A methionine at the start of a short helix was the landmark of this site, flanked by a pair of threonines on one side and by isoleucine, leucine and tyrosine farther along the helix. The target was the DNA repair protein RecO from Katanobacteria, possibly a single domain of it, and the binder was a helical miniprotein of 79 residues. All structures and binding outcomes here came from a prediction model, and none was measured experimentally.

Target sequence: MSRKYSTECIVLKSSIRRDYDKVCVFFSPHYGKFSAWVRGVRRVNSRKQGSLDTLNRIQAVFSELPNGVKTLAEVSVIDPYSSLKTTMPGISKALYIIELVHRFFYDEAHDYESASEAYLLLTKSLASLNKFYSKYPEGVYTFVPVRIMNMFEVRLMKTLGYEMSLNSYLLNKLAITSEEMDYLNSLKLGSAKSALRTLRKVYSSADTVIKKYIADIAAEKIYSKTLF

Starting binder: NKKSQKLRRKFYKLFQKYWQSKSGNSSAKSLKKLKKQFEKLLKEAEKAAKKGDPRLKAIIKSVKLIIKQLKKRIKKKEQ

Here is the predicted structure of the unmutated complex.
């Protein structure tokens, strides 16, 4: 009656439930967002300790009981994204994008195409950020991390079906210069090369508007949930 | 280095608590507890960083800023 399955996933969140147990939230390209119990993780010498840190990309085996309760059976770490976890700018960016995924994906939803696309965006963005902070652990002045974040944000909204709404929002809220439009278009295409000559003001203006749009949509989504 | 790796992991876990405190209504008591945990980490990291590990230097800089921000938030909540 119980079912086992294996998937890679990202650890989005973990919560302590009992002295030795956790409930963690995972995001899988094949199964979307779901929660599972993790038994005995806080016992002395537990092998699961540390493998389930938030942000980790893992390969995991889950058991699902007939009543739908899921438990973690096996785990190994694919990538802990260690360079992201050593600086405030790196950690803040990583926590922001896994928080977006957590907010915009409904638990147990079966929209696996959106989950697969979002998982690819998430792991690609985390890998790019981790590579940047591996090369520059104390940081350098560039807008490369901001562009990576804005590409993730814009492409996530497209995956979730908000592309036309986002485009409308940008046209209505900004006096968009040709430079701002060029930058926003480059985010849709995913070209890393064009960002090097973009002015600081363009990055700041675009980033502010993108974040405002996402915050407004996130608030609207939460409000709709609570009305129904 | 095992010591440096342990300190980096401690920092990440504390930072997650700090991050969550920014979105919630954390009490002055809980913020004081969090500040004390960062102060302990700072002492450990400064002792370990005498060998010049740049990742520990980045952590030390970040922890000092976080402690300063926590002091401001505690003062505001007690007013």
């Amino acid at each position: 009656m119980s079912r086992k399955y294996s998937t890679e996933c990202i650890v989005l969140k973990s919560s302590i439930r009992r002295d030795y147990d956790k409930v963690c939230v995972f995001f899988s390209p094949h199964y979307g967002k779901f929660s599972a119990w993790v038994r005995g993780v806080r016992r002395v010498n537990s092998r699961k300790q540390g493998s389930l840190d938030t942000l980790n990309r893992i390969q995991a085996v889950f058991s699902e009981l007939p009543n739908g309760v899921k438990t973690l059976a096996e785990v190994s770490v694919i990538d802990p994204y260690s360079s992201l976890k050593t600086t405030m700018p790196g950690i803040s960016k990583a926590l922001y994008i896994i928080e977006l995924v957590h907010r915009f994906f409904y638990d147990e939803a079966h929209d696996y195409e959106s989950a697969s696309e979002a998982y690819l965006l998430l792991t690609k963005s985390l890998a790019s950020l981790n590579k940047f902070y591996s090369k520059y652990p104390e940081g350098v002045y560039t807008f490369v991390p901001v562009r990576i974040m804005n590409m993730f944000e814009v492409r996530l909204m497209k995956t979730l079906g908000y592309e036309m709404s986002l485009n409308s929002y940008l046209l209505n809220k900004l006096a968009i210069t040709s430079e701002e439009m060029d930058y926003l278009n480059s985010l849709k295409l995913g070209s890393a090369k064009s960002a090097l000559r973009t002015l600081r003001k363009v990055y700041s203006s675009a980033d502010t508007v993108i974040k405002k749009y996402i915050a407004d949509i996130a608030a609207e989504k939460i409000y709709s949930k609570t009305l129904f | 280095n095992k010591k440096s790796q342990k300190l980096r992991r401690k920092f990440y876990k504390l930072f997650q608590k700090y991050w969550q405190s920014k979105s919630g209504n954390s009490s002055a008591k809980s913020l004081k507890k969090l500040k004390k945990q960062f102060e302990k980490l700072l002492k450990e990291a400064e002792k370990a960083a005498k060998k010049g590990d740049p990742r520990l230097k980045a952590i030390i800089k970040s922890v000092k800023l976080i402690i300063k921000q926590l002091k401001k938030r505690i003062k505001k909540k007690e007013q």

The binder used two helices. On helix 1, F11, Y12, F15 and W19 covered a stretch of target surface that included T54, K85, T86, I91, L95 and the landmark methionine, M88. On helix 3, I59 touched the target's T86, while S62, L65 and I66 gathered around M88. Each mutant was compared with the parent, meaning the best design up to that point.

## Arginine to histidine at 55

R55→H, on helix 3, made no appreciable difference in silico. The arginine had only grazed the target's T86, and the histidine found no lasting partner. Elsewhere, the binder's F11 and A58 picked up target residues T87 and E138, while Y12 and Q16 lost packing against T54 and L95. Position 55 seemed to contribute little, and the parent was kept.

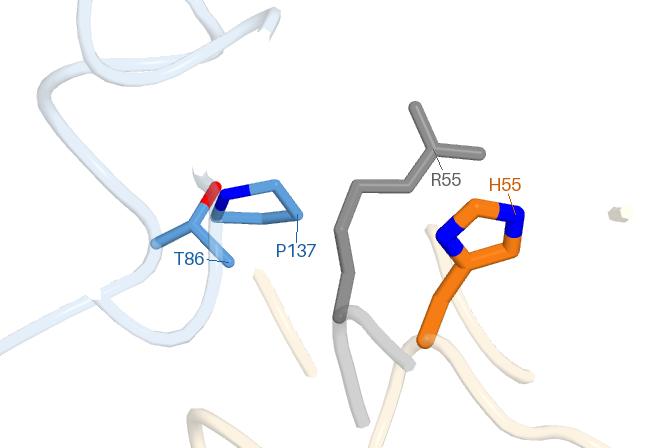
R55→H near the target's T86 and P137, with the old side chain in gray, the new one in orange and target residues in blue. Each close-up shows one of several predicted models, with close polar atoms joined by dashes; only those that persist from model to model count as bonds in the text.

## Tyrosine to phenylalanine at 12

Y12→F, on helix 1, was predicted to improve binding. The tyrosine had rested against the target's T54, K85 and I91 and formed a hydrogen bond to the backbone of T54. Phenylalanine gave up that bond but kept the packing. A hydroxyl must shed water to enter an interface, and this one may not have repaid the cost. The mutant became the parent.

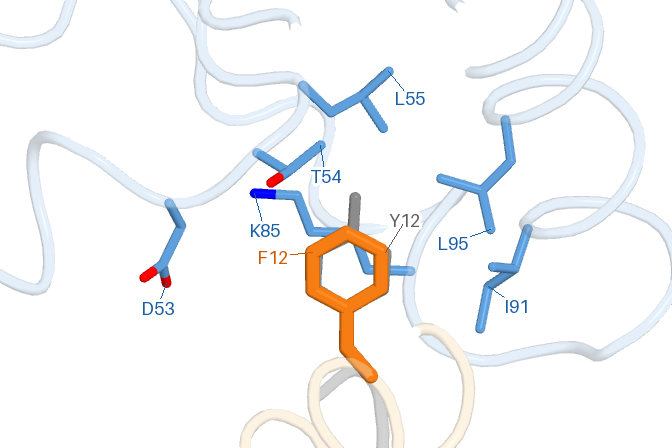
Y12→F among the target's T54, K85, I91 and neighboring residues.

## Tryptophan to glutamate at 19

The calculation strongly disfavored W19→E, on helix 1. The indole had lain across the target's S92, L95 and Y96 while donating a hydrogen bond to E99. Glutamate only brushed S92 and L95, and a new contact between the binder's F12 and L95 did not compensate. The likely explanation was the loss of a broad ring and its donor, together with the arrival of negative charge near E99. W19 stayed.

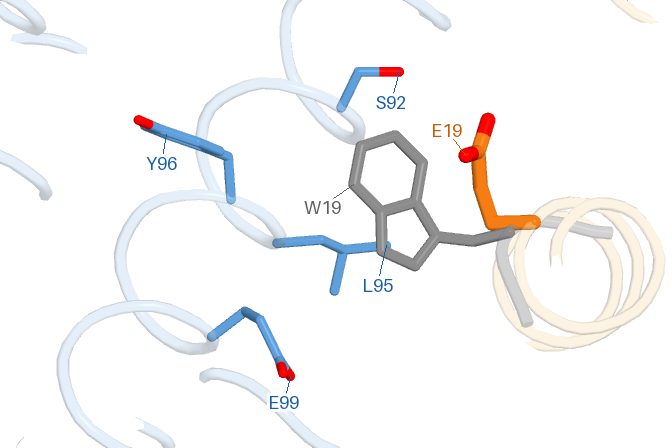
W19→E beside the target's S92, L95, Y96 and E99.

## Phenylalanine to tyrosine at 11

F11→Y, on helix 1, underperformed the parent in silico. Both rings touched the target's T86 and I91, but in the mutant the binder's S62 lost its hydrogen bond to the backbone of M88. The added hydroxyl gained no partner and may have disturbed the seating of helix 3. The substitution was dropped.

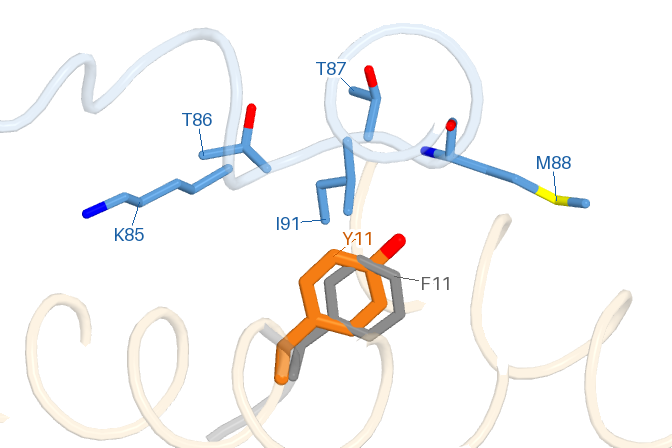
F11→Y beside target residues K85 through M88 and I91.

## Lysine to glutamine at 13

With K13→Q, on helix 1, predicted binding was essentially unchanged. The lysine had formed a salt bridge with the target's D53 but also sat close to the like charge of its K22. Glutamine engaged neither, so the lost attraction and the relieved repulsion perhaps cancelled. The parent remained as it was.

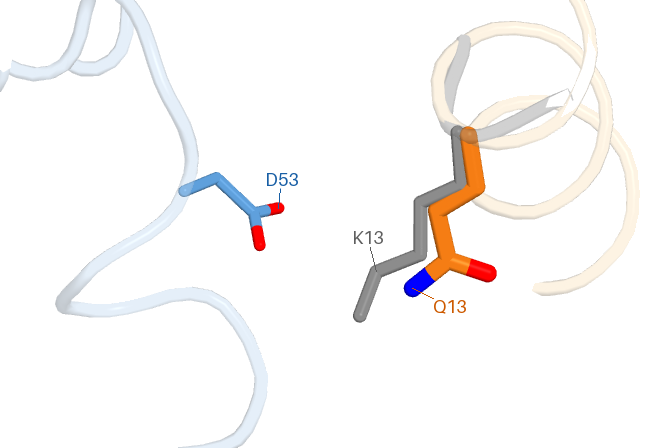
K13→Q near the target's D53.

## Serine to lysine at 23

S23→K was favored by the calculation. The serine, a turn beyond W19 on helix 1, had made no persistent contact with the target. Lysine was long enough to form a salt bridge with the target's E99, the carboxylate that W19 already engaged. This added charge pair probably accounted for the gain, and K23 was carried forward.

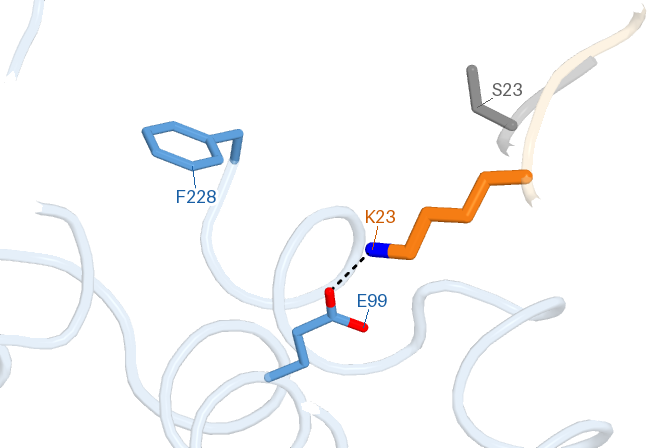
S23→K with the target's E99 and F228.

## Serine to isoleucine at 62

S62→I, on helix 3, was predicted to impair binding severely. The serine had touched the target's M88 and formed a hydrogen bond to its backbone. Isoleucine reached both T87 and M88 but lost the bond, and the binder's F11 and I59 both came away from T86. The position appeared to need a small hydroxyl-bearing residue, with extra bulk prying neighbors off the surface. Serine was retained.

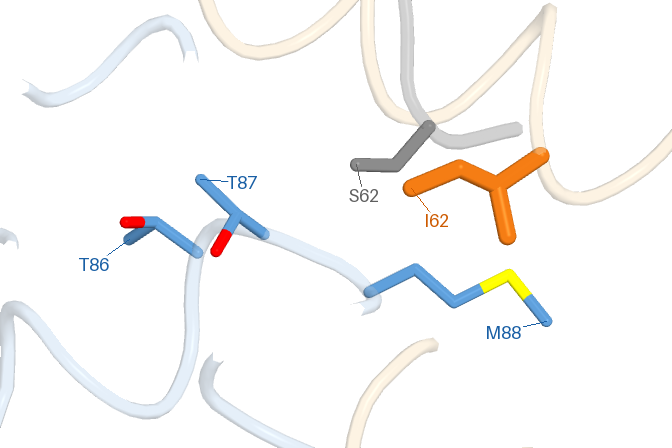
S62→I against the target's T86, T87 and M88.

## Phenylalanine to threonine at 12

The F12→T mutant underperformed in silico. In the parent, this helix 1 ring spanned the target's T54, L55, K85 and I91. Threonine reached only K85 and I91, and the neighboring binder residue F11 also lost its hold on I91. A short side chain seemed unable to bridge the two parts of this surface, so F12 stayed.

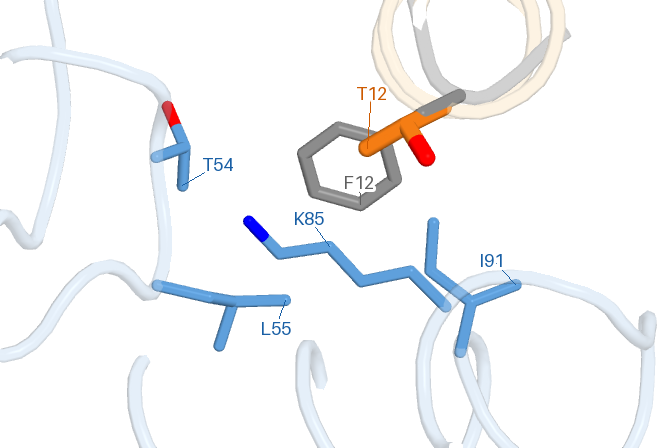
F12→T among the target's T54, L55, K85 and I91.

## Arginine to glutamine at 8

R8→Q, early in helix 1, outperformed the parent in silico. The arginine had leaned on the target's T86, whereas glutamine lay against K85 and formed a hydrogen bond to the backbone of S82. Across the interface, the binder's K61 gained a salt bridge with the target's E138. Either new interaction could have helped, as could removing a positive charge near K85. This mutant became the parent.

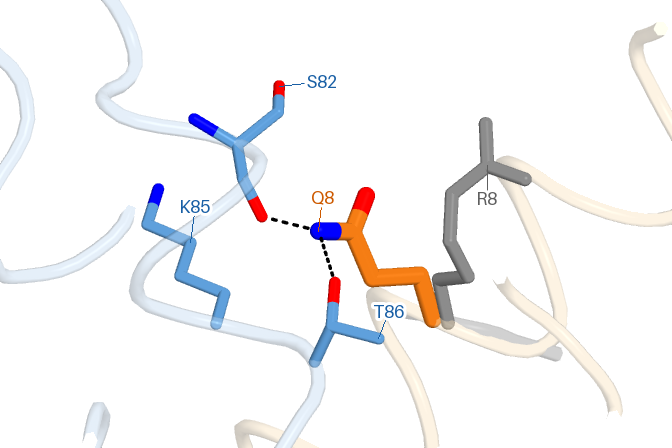
R8→Q near the target's S82, K85 and T86.

## Isoleucine to aspartate at 59

I59→D, on helix 3, was heavily disfavored by the calculation. The isoleucine had rested against the target's T86, but with aspartate the model could not place the binder reliably, leaving no new contacts to interpret. A carboxylate is costly to strip of water and cannot donate a hydrogen bond, which may have made it a poor neighbor for T86. The substitution was discarded.

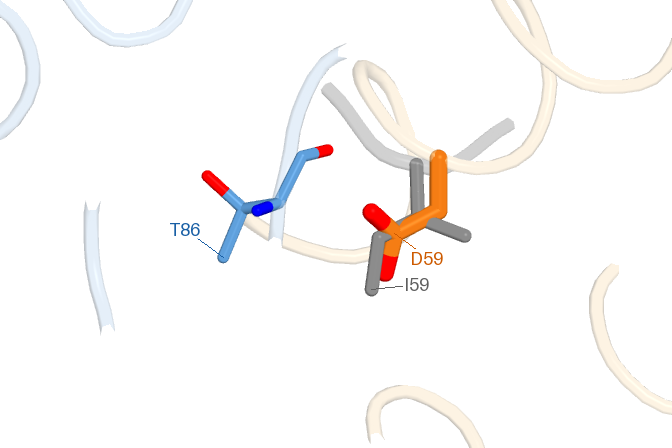
I59→D beside the target's T86.

## Phenylalanine to alanine at 11

F11→A was predicted to impair binding. The helix 1 ring had touched the target's T86, T87 and I91, and alanine held on to none of them. The binder's Q8, F15 and L65 also lost packing against K85, L95 and M88, respectively, although Y18 reached M88 and K61 settled against the target's E138. Removing the ring probably left a gap that this rearrangement could not fill. F11 was kept.

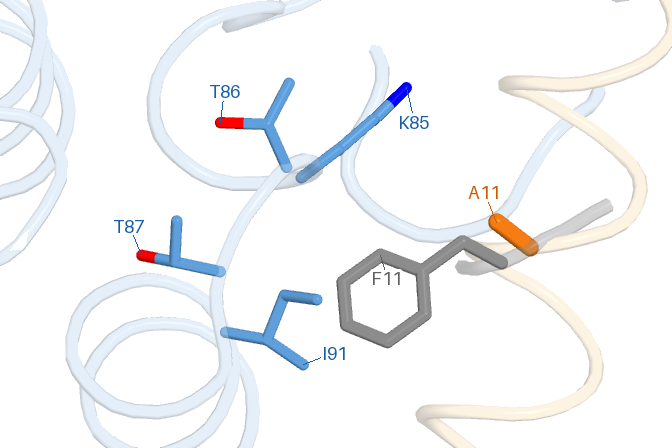
F11→A with the target's K85, T86, T87 and I91.

## Phenylalanine to histidine at 11

The calculation neither favored nor disfavored F11→H to any real extent. Histidine kept the contact with the target's I91 and traded packing against T86 and T87 for a hydrogen bond to the T86 backbone. The binder's Q8 shifted its packing from K85 to S82 and S62 gained T87, while R55 and I66 lost T86 and M88. Taken with tyrosine and alanine, this suggested that the position suited a ring no longer than phenylalanine, and tolerated polarity that found a partner. The parent stood.

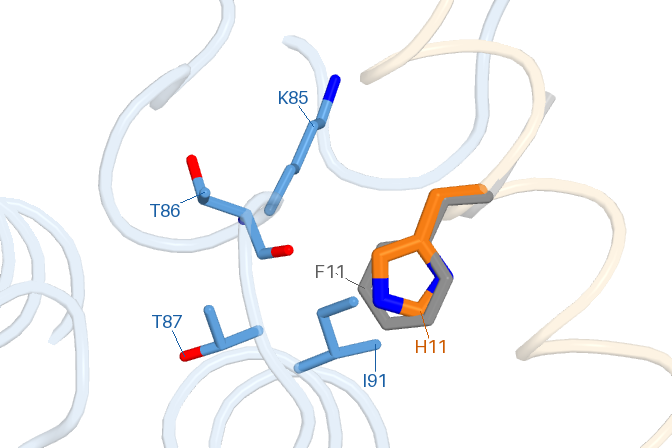
F11→H with the target's K85, T86, T87 and I91.

## Phenylalanine to leucine at 15

F15→L, on helix 1, underperformed by a wide margin in silico. The phenylalanine had sat centrally, against the target's M88, I91 and L95, and the mutant yielded no trustworthy bound arrangement. Since leucine is also hydrophobic, the size and flat shape of the ring were probably what mattered. F15 remained.

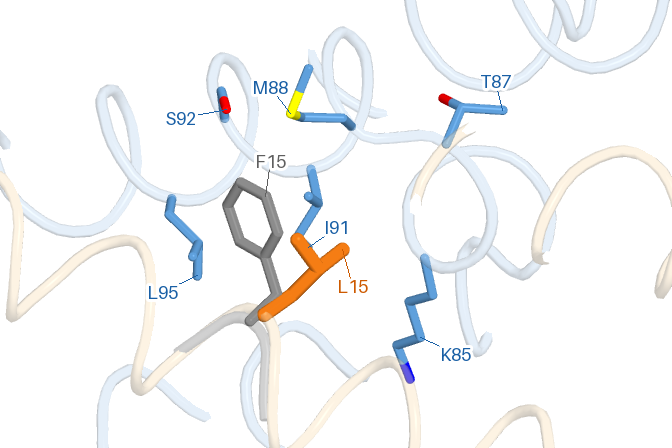
F15→L among the target's M88, I91, L95 and surrounding residues.

## Isoleucine to threonine at 59

I59→T, on helix 3, was predicted to improve binding. Where isoleucine had simply touched the target's T86, threonine formed a hydrogen bond to its backbone. The binder's S62 gained contact with T87, while Q8 and R55 lost their packing against K85 and T86. Threonine shares isoleucine's branching but adds a neutral donor, which could explain why it fared so differently from aspartate. The mutant became the parent.

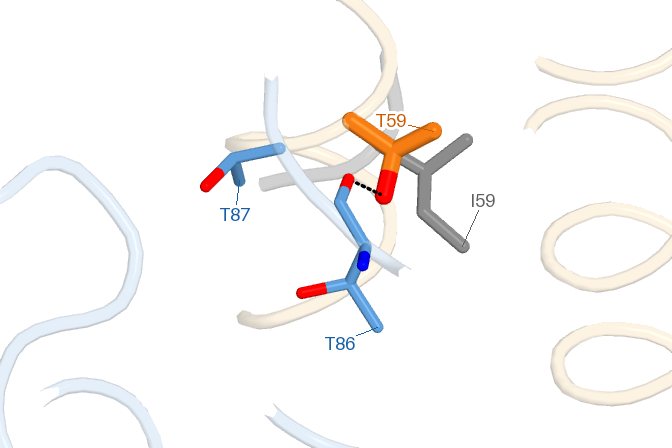
I59→T beside the target's T86 and T87.

## Serine to proline at 62

The calculation sharply disfavored S62→P. The serine had touched the target's T87 and M88 and bonded to the M88 backbone, whereas proline kept only the packing against M88. The binder's F11 lost T87, and W19 and T59 lost their hydrogen bonds to E99 and T86. Like isoleucine, proline lacked the hydroxyl, and it may also have distorted helix 3. It was not adopted.

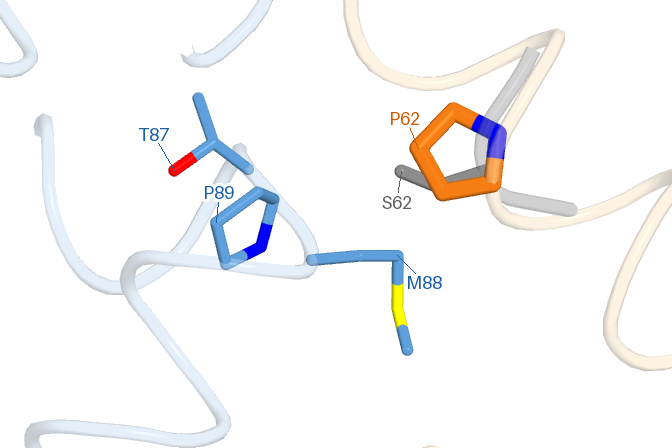
S62→P next to the target's T87, M88 and P89.

## Phenylalanine to aspartate at 12

F12→D was predicted to impair binding greatly. The helix 1 ring had covered the target's T54, K85 and I91, and with aspartate no dependable complex emerged. Despite the nearby positive charge of K85, this surface seemed to want a large nonpolar group, consistent with phenylalanine outperforming both tyrosine and threonine. The parent was kept.

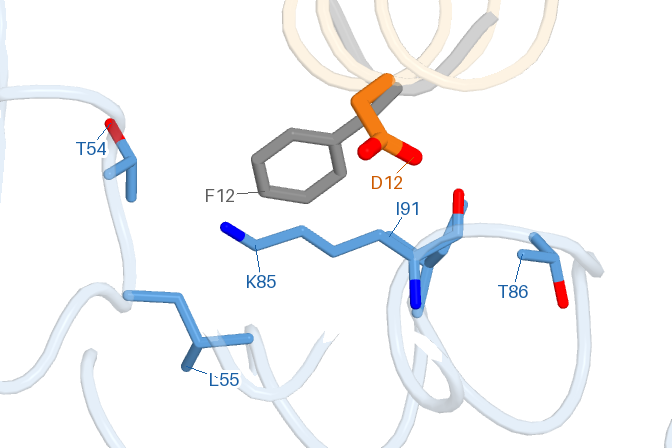
F12→D laid onto the parent's pose, with the target's T54, L55, K85, T86 and I91.

## The final design

The best design carried R8→Q, Y12→F, S23→K and I59→T. It far outperformed the starting binder in silico, and its interface was predicted with confidence.

Final binder: NKKSQKLQRKFFKLFQKYWQSKKGNSSAKSLKKLKKQFEKLLKEAEKAAKKGDPRLKATIKSVKLIIKQLKKRIKKKEQ

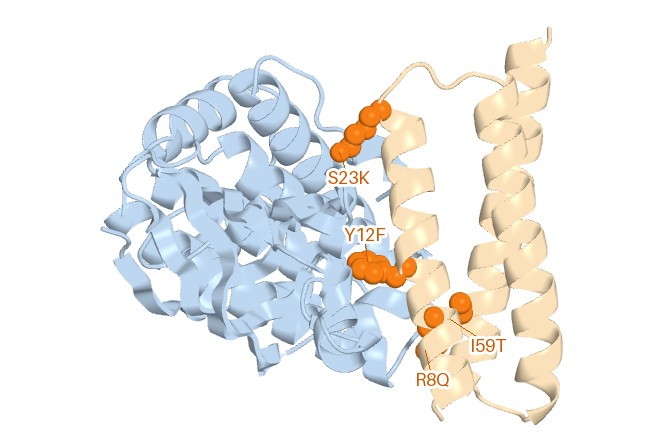
The final complex, with the target in pale blue, the binder in pale orange and the side chains that differ from the start as orange spheres.

## What the target wanted

The predictions favored an aromatic face on binder helix 1: F11 against the target's T86, T87 and I91, F12 against T54, K85 and I91, F15 against M88, I91 and L95, and W19 across S92, L95 and Y96. On helix 3 they favored small hydroxyl-bearing residues, with T59 and S62 bonding to the backbone of the target's T86 and M88. The binder's L65 and I66 also covered M88, though neither was varied.

At the rim, the calculation favored lysine at binder position 23, paired with the target's E99, and glutamine over arginine at 8, although Q8 ended up against T86 without its bond to S82. The binder's R9 and K61 formed modelled salt bridges with D53 and E138 but were not tested. The substitutions tried at binder positions 13 and 55 made little difference.

The predictions argued against acidic residues at binder positions 12, 19 and 59, tyrosine at 11 or 12, and isoleucine or proline at 62. They also argued against replacing any of the four rings with a smaller nonaromatic side chain, even one as similar as leucine at 15.